Antibody variants against a DUF4325 domain

The target is a DUF4325 domain-containing protein from Rhodospirillales, and the sequence used may be just one domain of it. The site spans a strand, the loop that follows it and the neighbouring helices. The binder is an antibody Fv. All structures and changes in binding described here come from computation, not experiment.

Target sequence: MATIKIKIYDVVGGGEFVDTSDGHKVHDLVAKAIESGDVADLSFQGGTQIITAFTNAAIGQLYNEFSEDEIRRHLRLTDLPDGFSDTLVKSINRAKRYFANKDDADSIEENE

Starting antibody: VH: QVQLQQSGPELVKPGASVKISCKASGYLGPSDSISWVKQRPGEGPEWIGRIIISIDIQSSTGKFKDKATLTADKSSNTAYIHLSSLTSEDSAVYFCARKGDHGAFAYWGQGTTLTVSS VL: DIQMTQSPASLSASVGEAVTITCRLSENVGNNFAWYQQKQGKSPQLLVYRASSLEEGVPSRFSGSGSGTQFSLKINSLQPEDFGTYYCQHYYGYSRTFGGGTKLEIK

Folding the sequences together gives this model.
């Protein structure tokens, strides 16, 4: 079991963690580490802004592919600013609810 | 009115592992976290990291990544620190702590003494 | 990493005296700064947050000052219960660093 350091700043090319396509790049790196049985050390160093478009893609989507237990054992966050926690928690909790209902493929209701 | 209650003292041999608990009573918001702090005799406190209880995901500075693993049980509002491959340098008091709204640690557990002795 | 130097490391004073403890930092932390008191065998207790705001229940003889890179804790008219160890701490950004401590002893 190795630790794979992933610096979001380097993937994004800056401190604004706001783009869904950048989120997908981060997701793919984290997912590859988890699939290999390694620990993904995801660094937020240098981040100045974060929004759910990014965190849904980067982290939320992990809950579609891996169990909560796998994510807990193989994902570590480092250098996480206090102000980023609310956005991150929002994305993770929405992902858990959404993917818990994936056996019901049409579970997203219009009046949600 | 948050109260933090830690598990009792531990005496262990080098190379062993230990799990220390911190039960939070009172309200915790969905983004709230429990921090862990190490204090060796005669030294200042040292922040290890935090666990966001609602999502069971840890955040740290990396210094302790190979020594400490932080977990949580949301249903019981309990945070855990798992310490592995123990050496005499791990002998310390371990505190859990929670921030007030201002960001400083307003709430502290009573501390758990870990002694690693041959 | 933000370096912190707390001084003095130890201090002797009599009941009724005033003392000042200082912390200097290598980087500007704004007002993201706190002071704690710790009695032997006990957990730290928050005294001051945001550099100068007193935590609820802390006597008004305690005061914090400073901003940026230099901070002070002043205790006016020391009482017997004020003897113990004091720690400064910054909580700027994503790190939390405590100072090395000041042991305040009765003279």
């Amino acid at each position: 079991m190795a630790t794979i350091k992933i610096k979001i700043y380097d993937v994004v090319g800056g401190g604004e963690f706001v783009d869904t396509s950048d989120g997908h790049k981060v997701h793919d790196l984290v997912a590859k580490a988890i699939e290999s049985g390694d620990v993904a050390d995801l660094s937020f160093q240098g981040g100045t802004q974060i929004i759910t478009a990014f965190t849904n893609a980067a982290i939320g989507q992990l809950y579609n592919e891996f169990s909560e237990d796998e994510i807990r054992r193989h994902l570590r966050l480092t250098d996480l600013p206090d102000g980023f926690s609310d956005t991150l928690v929002k994305s993770i909790n929405r992902a858990k609810r959404y993917f818990a209902n994936k056996d019901d493929a049409d579970s997203i209701e219009e009046n949600e | 009115q948050v109260q933090l209650q830690q598990s009792g003292p531990e005496l262990v041999k080098p190379g062993a592992s230990v799990k220390i608990s911190c039960k939070a009573s009172g309200y915790l918001g969905p983004s709230d976290s429990i921090s862990w702090v190490k204090q060796r005799p005669g030294e200042g406190p040292e922040w290890i990291g935090r666990i966001i209880i609602s999502i069971d995901i840890q955040s740290s500075t990396g210094k302790f990544k190979d020594k400490a693993t932080l977990t949580a049980d949301k249903s019981s509002n309990t945070a855990y620190i798992h310490l592995s491959s123990l050496t005499s340098e791990d002998s310390a008091v371990y505190f859990c702590a929670r921030k007030g709204d201002h960001g400083a640690f307003a709430y502290w557990g009573q501390g758990t003494t870990l002694t690693v002795s041959s | 990493d933000i370096q912190m130097t707390q001084s003095p490391a130890s201090l002797s004073a009599s009941v009724g005296e005033a003392v000042t403890i200082t912390c200097r930092l290598s980087e500007n932390v704004g007002n993201n700064f706190a002071w704690y008191q710790q009695k032997q065998g006990k957990s730290p207790q928050l005294l001051v947050y945001r550099a100068s705001s007193l935590e609820e229940g802390v006597p008004s003889r305690f005061s914090g000052s400073g901003s940026g890179t230099q901070f002070s804790l002043k205790i006016n008219s020391l009482q017997p219960e004020d003897f113990g160890t004091y720690y400064c701490q910054h909580y700027y950004g994503y790190s939390r660093t405590f100072g090395g401590g000041t042991k305040l002893e009765i003279k």

Residues are numbered sequentially along each chain, not by an antibody scheme. Each variant is built on the running best and compared with it, beginning with the starting antibody.

1. Heavy-chain S54→G and K99→V are tried together. S54, in CDR-H2, grazes target V89, N93 and K96, while K99, in CDR-H3, forms a salt bridge with target D82. Computed binding is about unchanged, and the starting antibody stays. G54 only brushes target N93, and V99 has no steady contact. The salt bridge appears dispensable, unless the glycine offsets its loss.

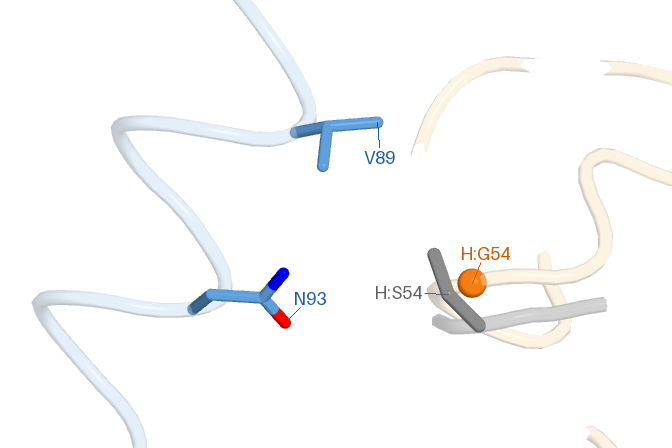
Heavy-chain S54→G beside target V89 and N93, with the old side chain gray, the new one orange and target residues blue. Throughout, dashed lines are the polar contacts of just the one model drawn; the text follows the consensus of the predictions, so the two can differ.

2. Heavy-chain S31→V is paired with heavy-chain Q58→R. S31, in CDR-H1, packs against and hydrogen-bonds to target D86. Q58, in CDR-H2, lies against target R76 and pairs its backbone with target L77. The variant is predicted to bind far more weakly, with no reliable binding geometry. Valine lacks serine's hydroxyl, and arginine would bring positive charge beside target R76, so either could be responsible.

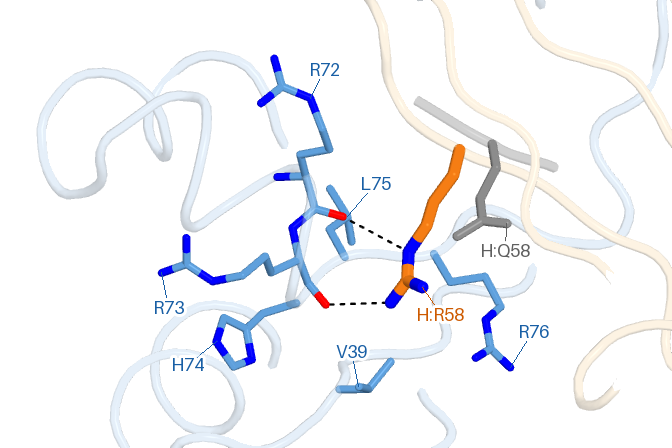
Heavy-chain Q58→R with target V39 and R72 through R76.

3. The replacements are heavy-chain S59→K, in CDR-H2, and light-chain R96→P, in CDR-L3. S59 rests on target L77, and R96 forms a salt bridge with target D82. Computed binding goes down sharply, and the complex cannot be placed with confidence. Lysine may be too long for its position, while proline removes a polar contact and could distort the loop.

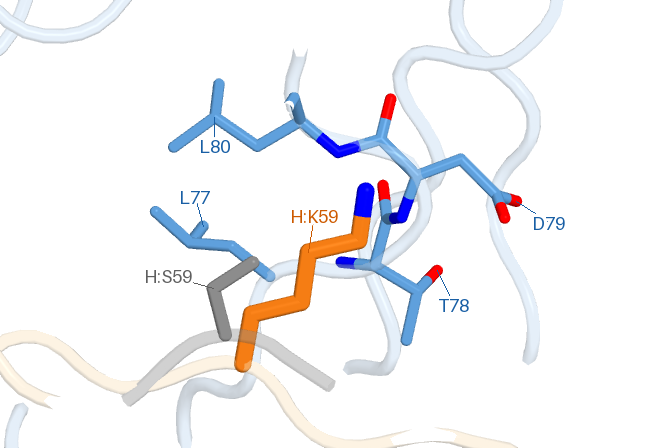
Heavy-chain S59→K, laid onto the earlier design's pose, with target L77, T78, D79 and L80.

4. Light-chain R96→Y alone replaces that same salt-bridging partner of target D82. This is predicted to be helpful, and the variant becomes the running best. Y96 hydrogen-bonds to the aspartate instead. A neutral donor seems sufficient here, perhaps because tyrosine is less flexible and less costly to remove from water than arginine.

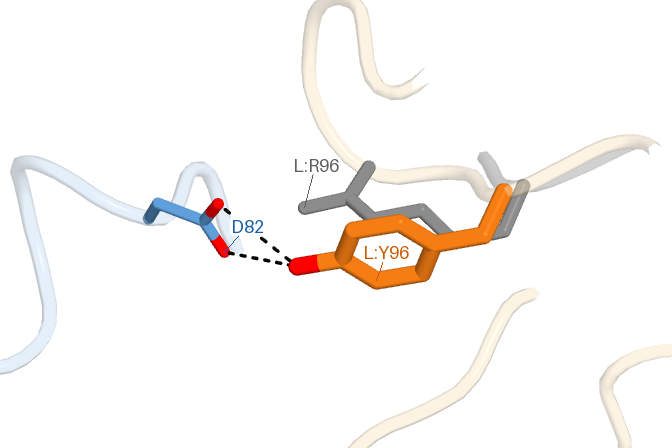
Light-chain R96→Y with target D82.

5. Heavy-chain I52→L accompanies heavy-chain K99→Y. I52, in CDR-H2, has only glancing contact with target L80, S85 and V89, and K99 pairs with target D82. The combination is predicted to be very harmful and yields no dependable pose. Since valine was tolerated at heavy-chain 99 in variant 1, tyrosine's bulk or the altered branching at 52 is a likelier cause than the lost charge.

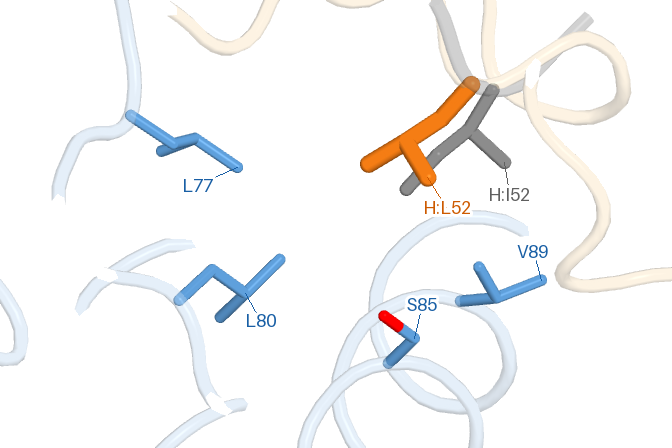
Heavy-chain I52→L among target L77, L80, S85 and V89.

6. Heavy-chain Q58→Y is combined with light-chain Y96→I. Q58 contacts target R76 and the backbone of target L77, while Y96 hydrogen-bonds to target D82. Computed binding goes down. Y58 packs against and hydrogen-bonds to target R76, but the backbone pairing disappears, as does a backbone hydrogen bond from heavy-chain K65 to that arginine. I96 makes no lasting contact. The losses at either position could explain the decline.

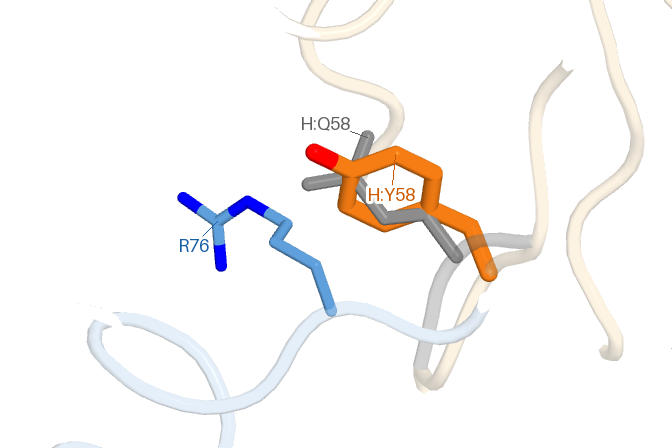
Heavy-chain Q58→Y with target R76.

7. Heavy-chain S31→N comes with heavy-chain R50→Y. S31 engages target D86, and R50, in CDR-H2, bonds to target D82 and the backbone of target L80. The pair is predicted to bind more weakly. N31 keeps the hydrogen bond and adds packing on target V89, whereas Y50 merely skims target L80. Heavy-chain K65 again loses its bond. The missing arginine contacts are the more obvious suspect, although neither replacement is tested alone.

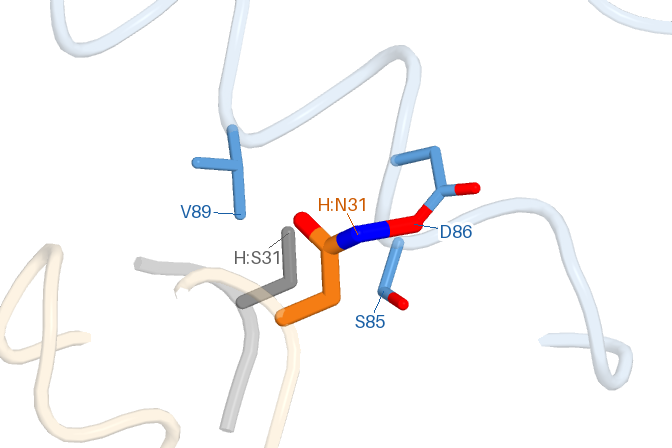
Heavy-chain S31→N with target S85, D86 and V89.

8. Heavy-chain S54→V changes a residue in light contact with target V89, N93 and K96. The replacement is predicted to be harmful. Valine grazes the same residues, and heavy-chain S31 gains packing on target V89, so the contacts do not explain the result. A branched side chain may suit this part of the loop less well than serine or glycine.

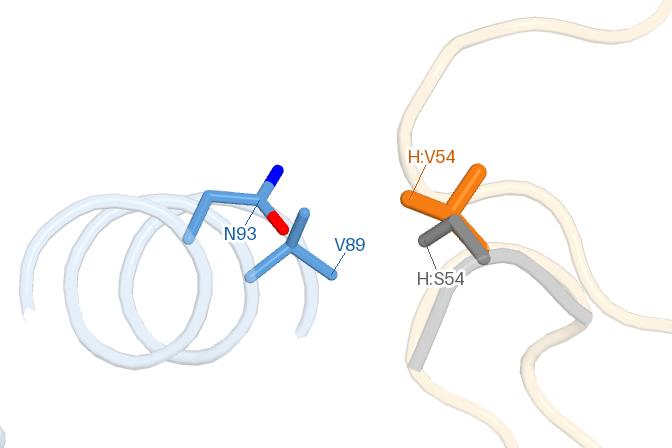
Heavy-chain S54→V with target V89 and N93.

9. Heavy-chain S54→H, at that same lightly touching position, joins light-chain Y94→M. Y94, in CDR-L3, lies against target D79 and P81. Computed binding falls. H54 brushes target N93 and K96, while M94 packs on target Q45 and D79 but leaves P81. Heavy-chain S31 gains contact with target V89, and heavy-chain R50 bonds to target S85. Losing the ring against the proline, or enlarging heavy-chain 54, may outweigh those gains.

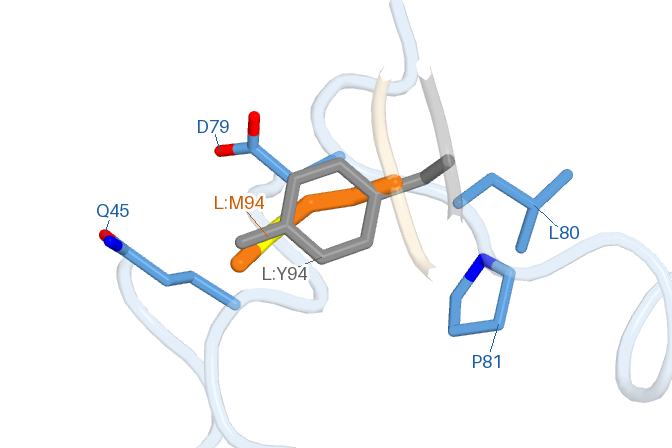
Light-chain Y94→M with target Q45, D79, L80 and P81.

10. Heavy-chain S31→G and light-chain Y94→F each remove a hydroxyl. S31 bonds to target D86, and Y94 covers target D79 and P81. Much weaker binding is predicted. G31 loses the aspartate and only grazes target V89, while F94 packs on target D79 and L80 rather than P81. The lost hydrogen bond is a plausible cause, but the shifted ring contacts may also contribute.

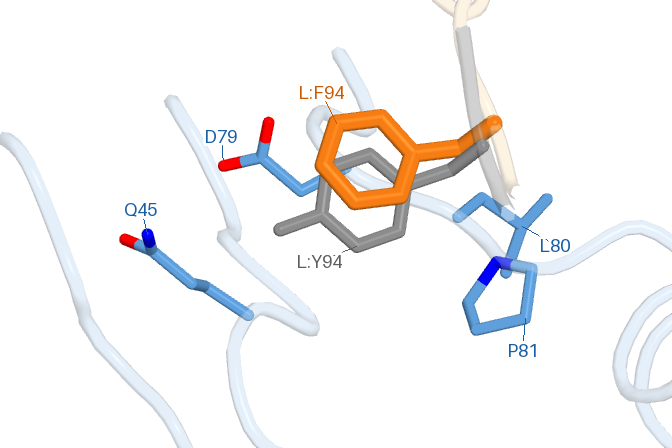
Light-chain Y94→F with target Q45, D79, L80 and P81.

11. Heavy-chain I57→L alters a CDR-H2 residue resting on target L77. Computed binding goes up, making this the running best. Leucine keeps the same partner, so no new contact of its own explains the gain. Branching farther from the backbone may fit this hydrophobic patch better.

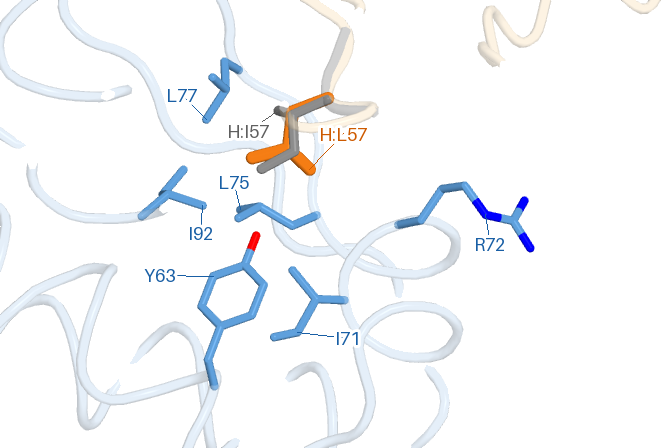
Heavy-chain I57→L among target Y63, I71, R72, L75, L77 and I92.

12. Heavy-chain S31→F and S59→F put rings in place of serines. In the running best, S31 contacts target S85 and hydrogen-bonds to target D86, while S59 touches target L80. The variant is predicted to bind far more weakly, and its placement is uncertain. Either ring could crowd the interface, and F31 cannot supply the side-chain hydrogen bond.

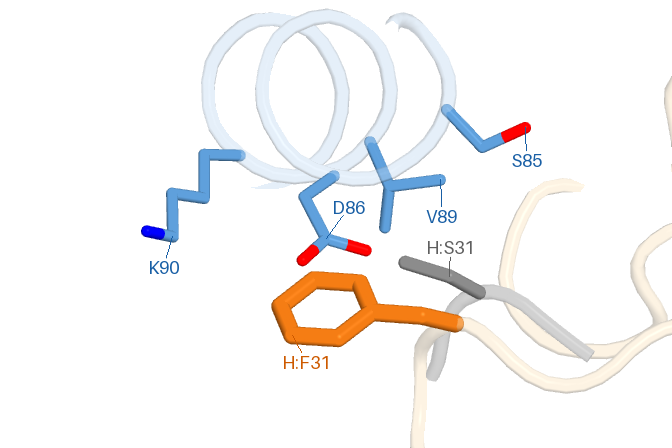
Heavy-chain S31→F with target S85, D86, V89 and K90.

13. Heavy-chain S59→Y alone replaces the serine against target L80. Computed binding drops steeply. Y59 packs on target L77 and L80, heavy-chain I52 gains packing on target V89, and the heavy-chain I55 backbone bonds to target K96. However, heavy-chain S60 loses a backbone hydrogen bond with target D79. Bulk here probably disturbs the close approach of the backbones, which also fits the lysine and phenylalanine variants.

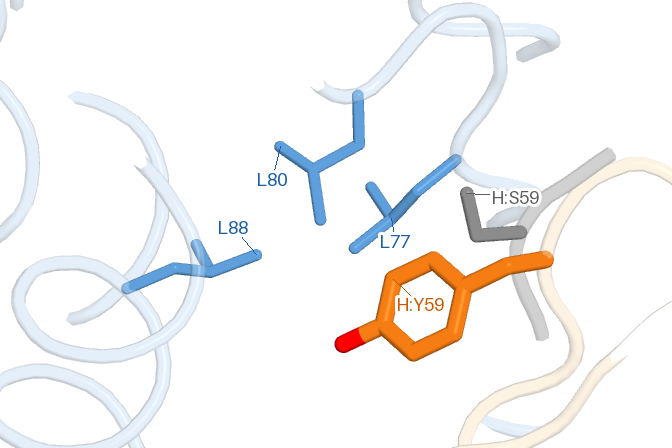
Heavy-chain S59→Y with target L77, L80 and L88.

14. Heavy-chain D56→N neutralizes a CDR-H2 residue that packs against target R72 and forms a salt bridge with it. The change is predicted to be harmless but no improvement, so the running best stays. N56 scarcely reaches the arginine. The salt bridge seems to contribute little net benefit in this setting.

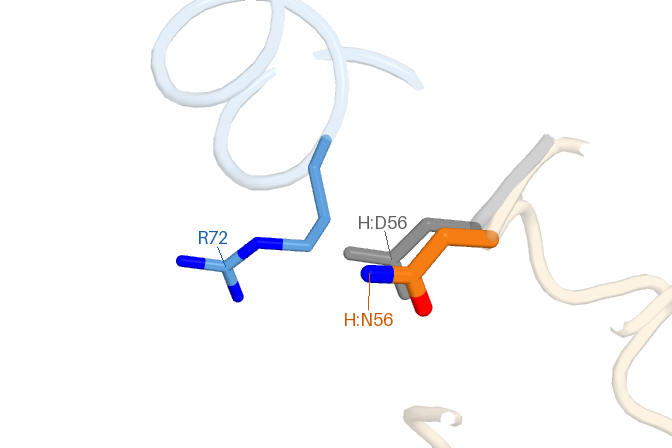
Heavy-chain D56→N with target R72.

15. Light-chain Y94→N replaces the ring now spanning target Q45, D79, L80 and P81. On its own, this is predicted to be very harmful. N94 still packs on target D79 through P81 and hydrogen-bonds to the backbone at D79 and L80, while heavy-chain S59 shifts from target L80 to L77. The new polar bonds apparently cannot substitute for tyrosine's broad surface and particular fit.

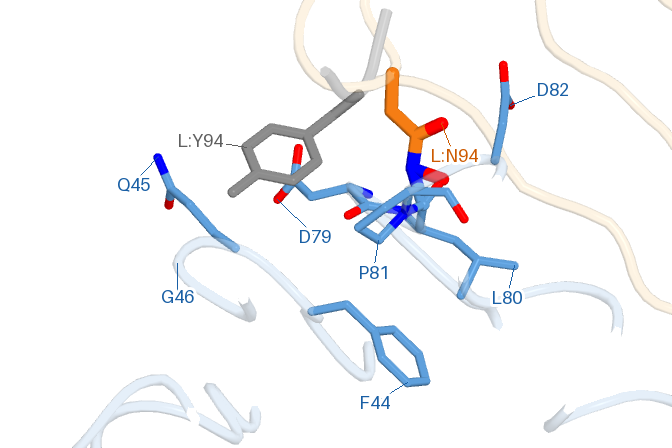
Light-chain Y94→N with target F44, Q45, G46 and D79 through D82.

16. Heavy-chain D56→Y is paired with heavy-chain S59→G. D56 forms the salt bridge with target R72, and S59 touches target L80. The variant is predicted to bind more tightly and becomes the running best. Y56 packs on target R72, G59 lies lightly against target L77 and T78, and heavy-chain L57 gains target I71. Heavy-chain R50 trades target D82 and L80 for the L77 backbone, which heavy-chain S60 releases. Glycine may let the loop settle differently, though its effect is not separated from tyrosine's.

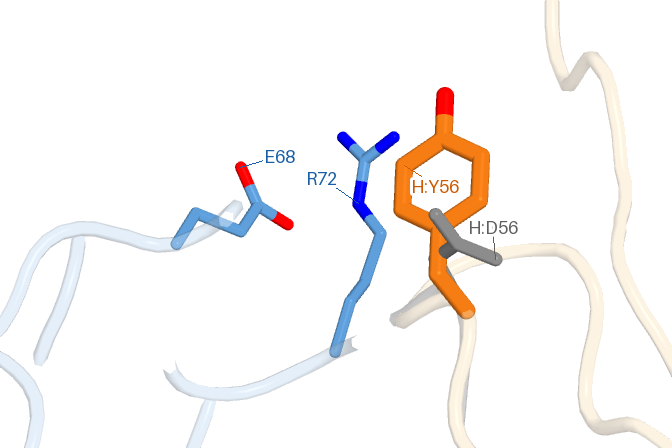
Heavy-chain D56→Y with target E68 and R72.

17. Heavy-chain I55→T changes a CDR-H2 residue packed against target V89 and I92. Computed binding goes down a long way. Threonine retains both partners, and the heavy-chain S54 backbone gains a hydrogen bond to target K96. The likely cost is chemical, as a smaller side chain with a hydroxyl now faces a hydrophobic helix surface.

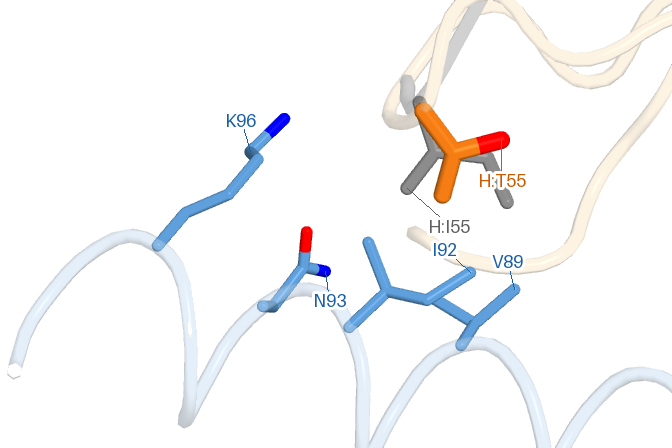
Heavy-chain I55→T with target V89, I92, N93 and K96.

18. Heavy-chain P30→A comes with heavy-chain Y56→D. P30, in CDR-H1, grazes target V89, and Y56 lies against target R72. Predicted binding improves, and both replacements are kept. A30 remains a marginal contact, while D56 restores the salt bridge. The heavy-chain I55 backbone bonds to target K96, and heavy-chain framework T71 packs on target R72. The restored charge or a freer CDR-H1 could account for the gain.

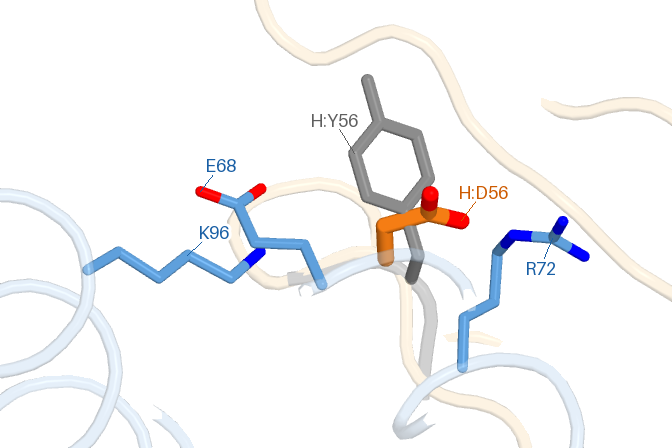
Heavy-chain Y56→D with target E68, R72 and K96.

Variant 18 is the best overall, with a confidently modelled interface and far tighter predicted binding than the start. It carries heavy-chain P30→A, I57→L and S59→G, plus light-chain R96→Y.

Final antibody: VH: QVQLQQSGPELVKPGASVKISCKASGYLGASDSISWVKQRPGEGPEWIGRIIISIDLQGSTGKFKDKATLTADKSSNTAYIHLSSLTSEDSAVYFCARKGDHGAFAYWGQGTTLTVSS VL: DIQMTQSPASLSASVGEAVTITCRLSENVGNNFAWYQQKQGKSPQLLVYRASSLEEGVPSRFSGSGSGTQFSLKINSLQPEDFGTYYCQHYYGYSYTFGGGTKLEIK

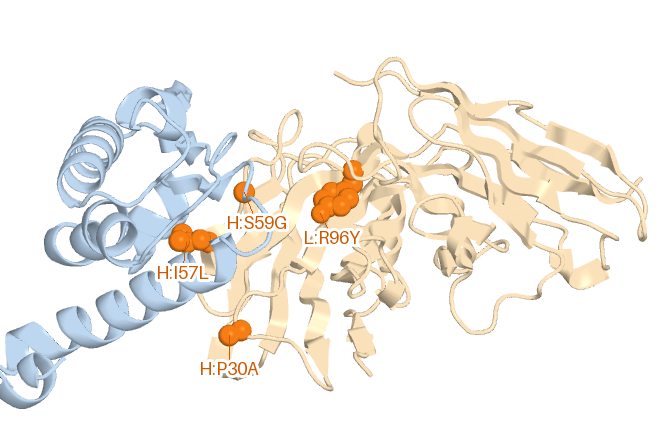
The whole final complex, with the target pale blue, the binder pale orange and side chains that differ from the start shown as orange spheres.

The predictions favor an interface carried mainly by CDR-H2. Heavy-chain I55 supplies hydrophobic packing against target V89 and I92, and L57 against target I71, R72 and L77. Heavy-chain Q58 and R50 hydrogen-bond to the target L77 backbone. Heavy-chain D56 complements target R72, although neutral residues are tolerated there. On the flanks, the predictions favor light-chain Y94 over target D79 through P81 and a small hydrogen-bond donor, heavy-chain S31, at target D86, though the evidence for that serine comes only from paired replacements. Tyrosine is preferred to arginine at light-chain 96, but its bond to target D82 is not among the final design's main contacts.

The predictions argue against bulk at heavy-chain 59, anything larger than serine at heavy-chain 54, a polar residue at heavy-chain 55 and giving up light-chain Y94. Extra contacts are a poor reason to keep a replacement that disturbs the backbone pairing or weakens hydrophobic packing.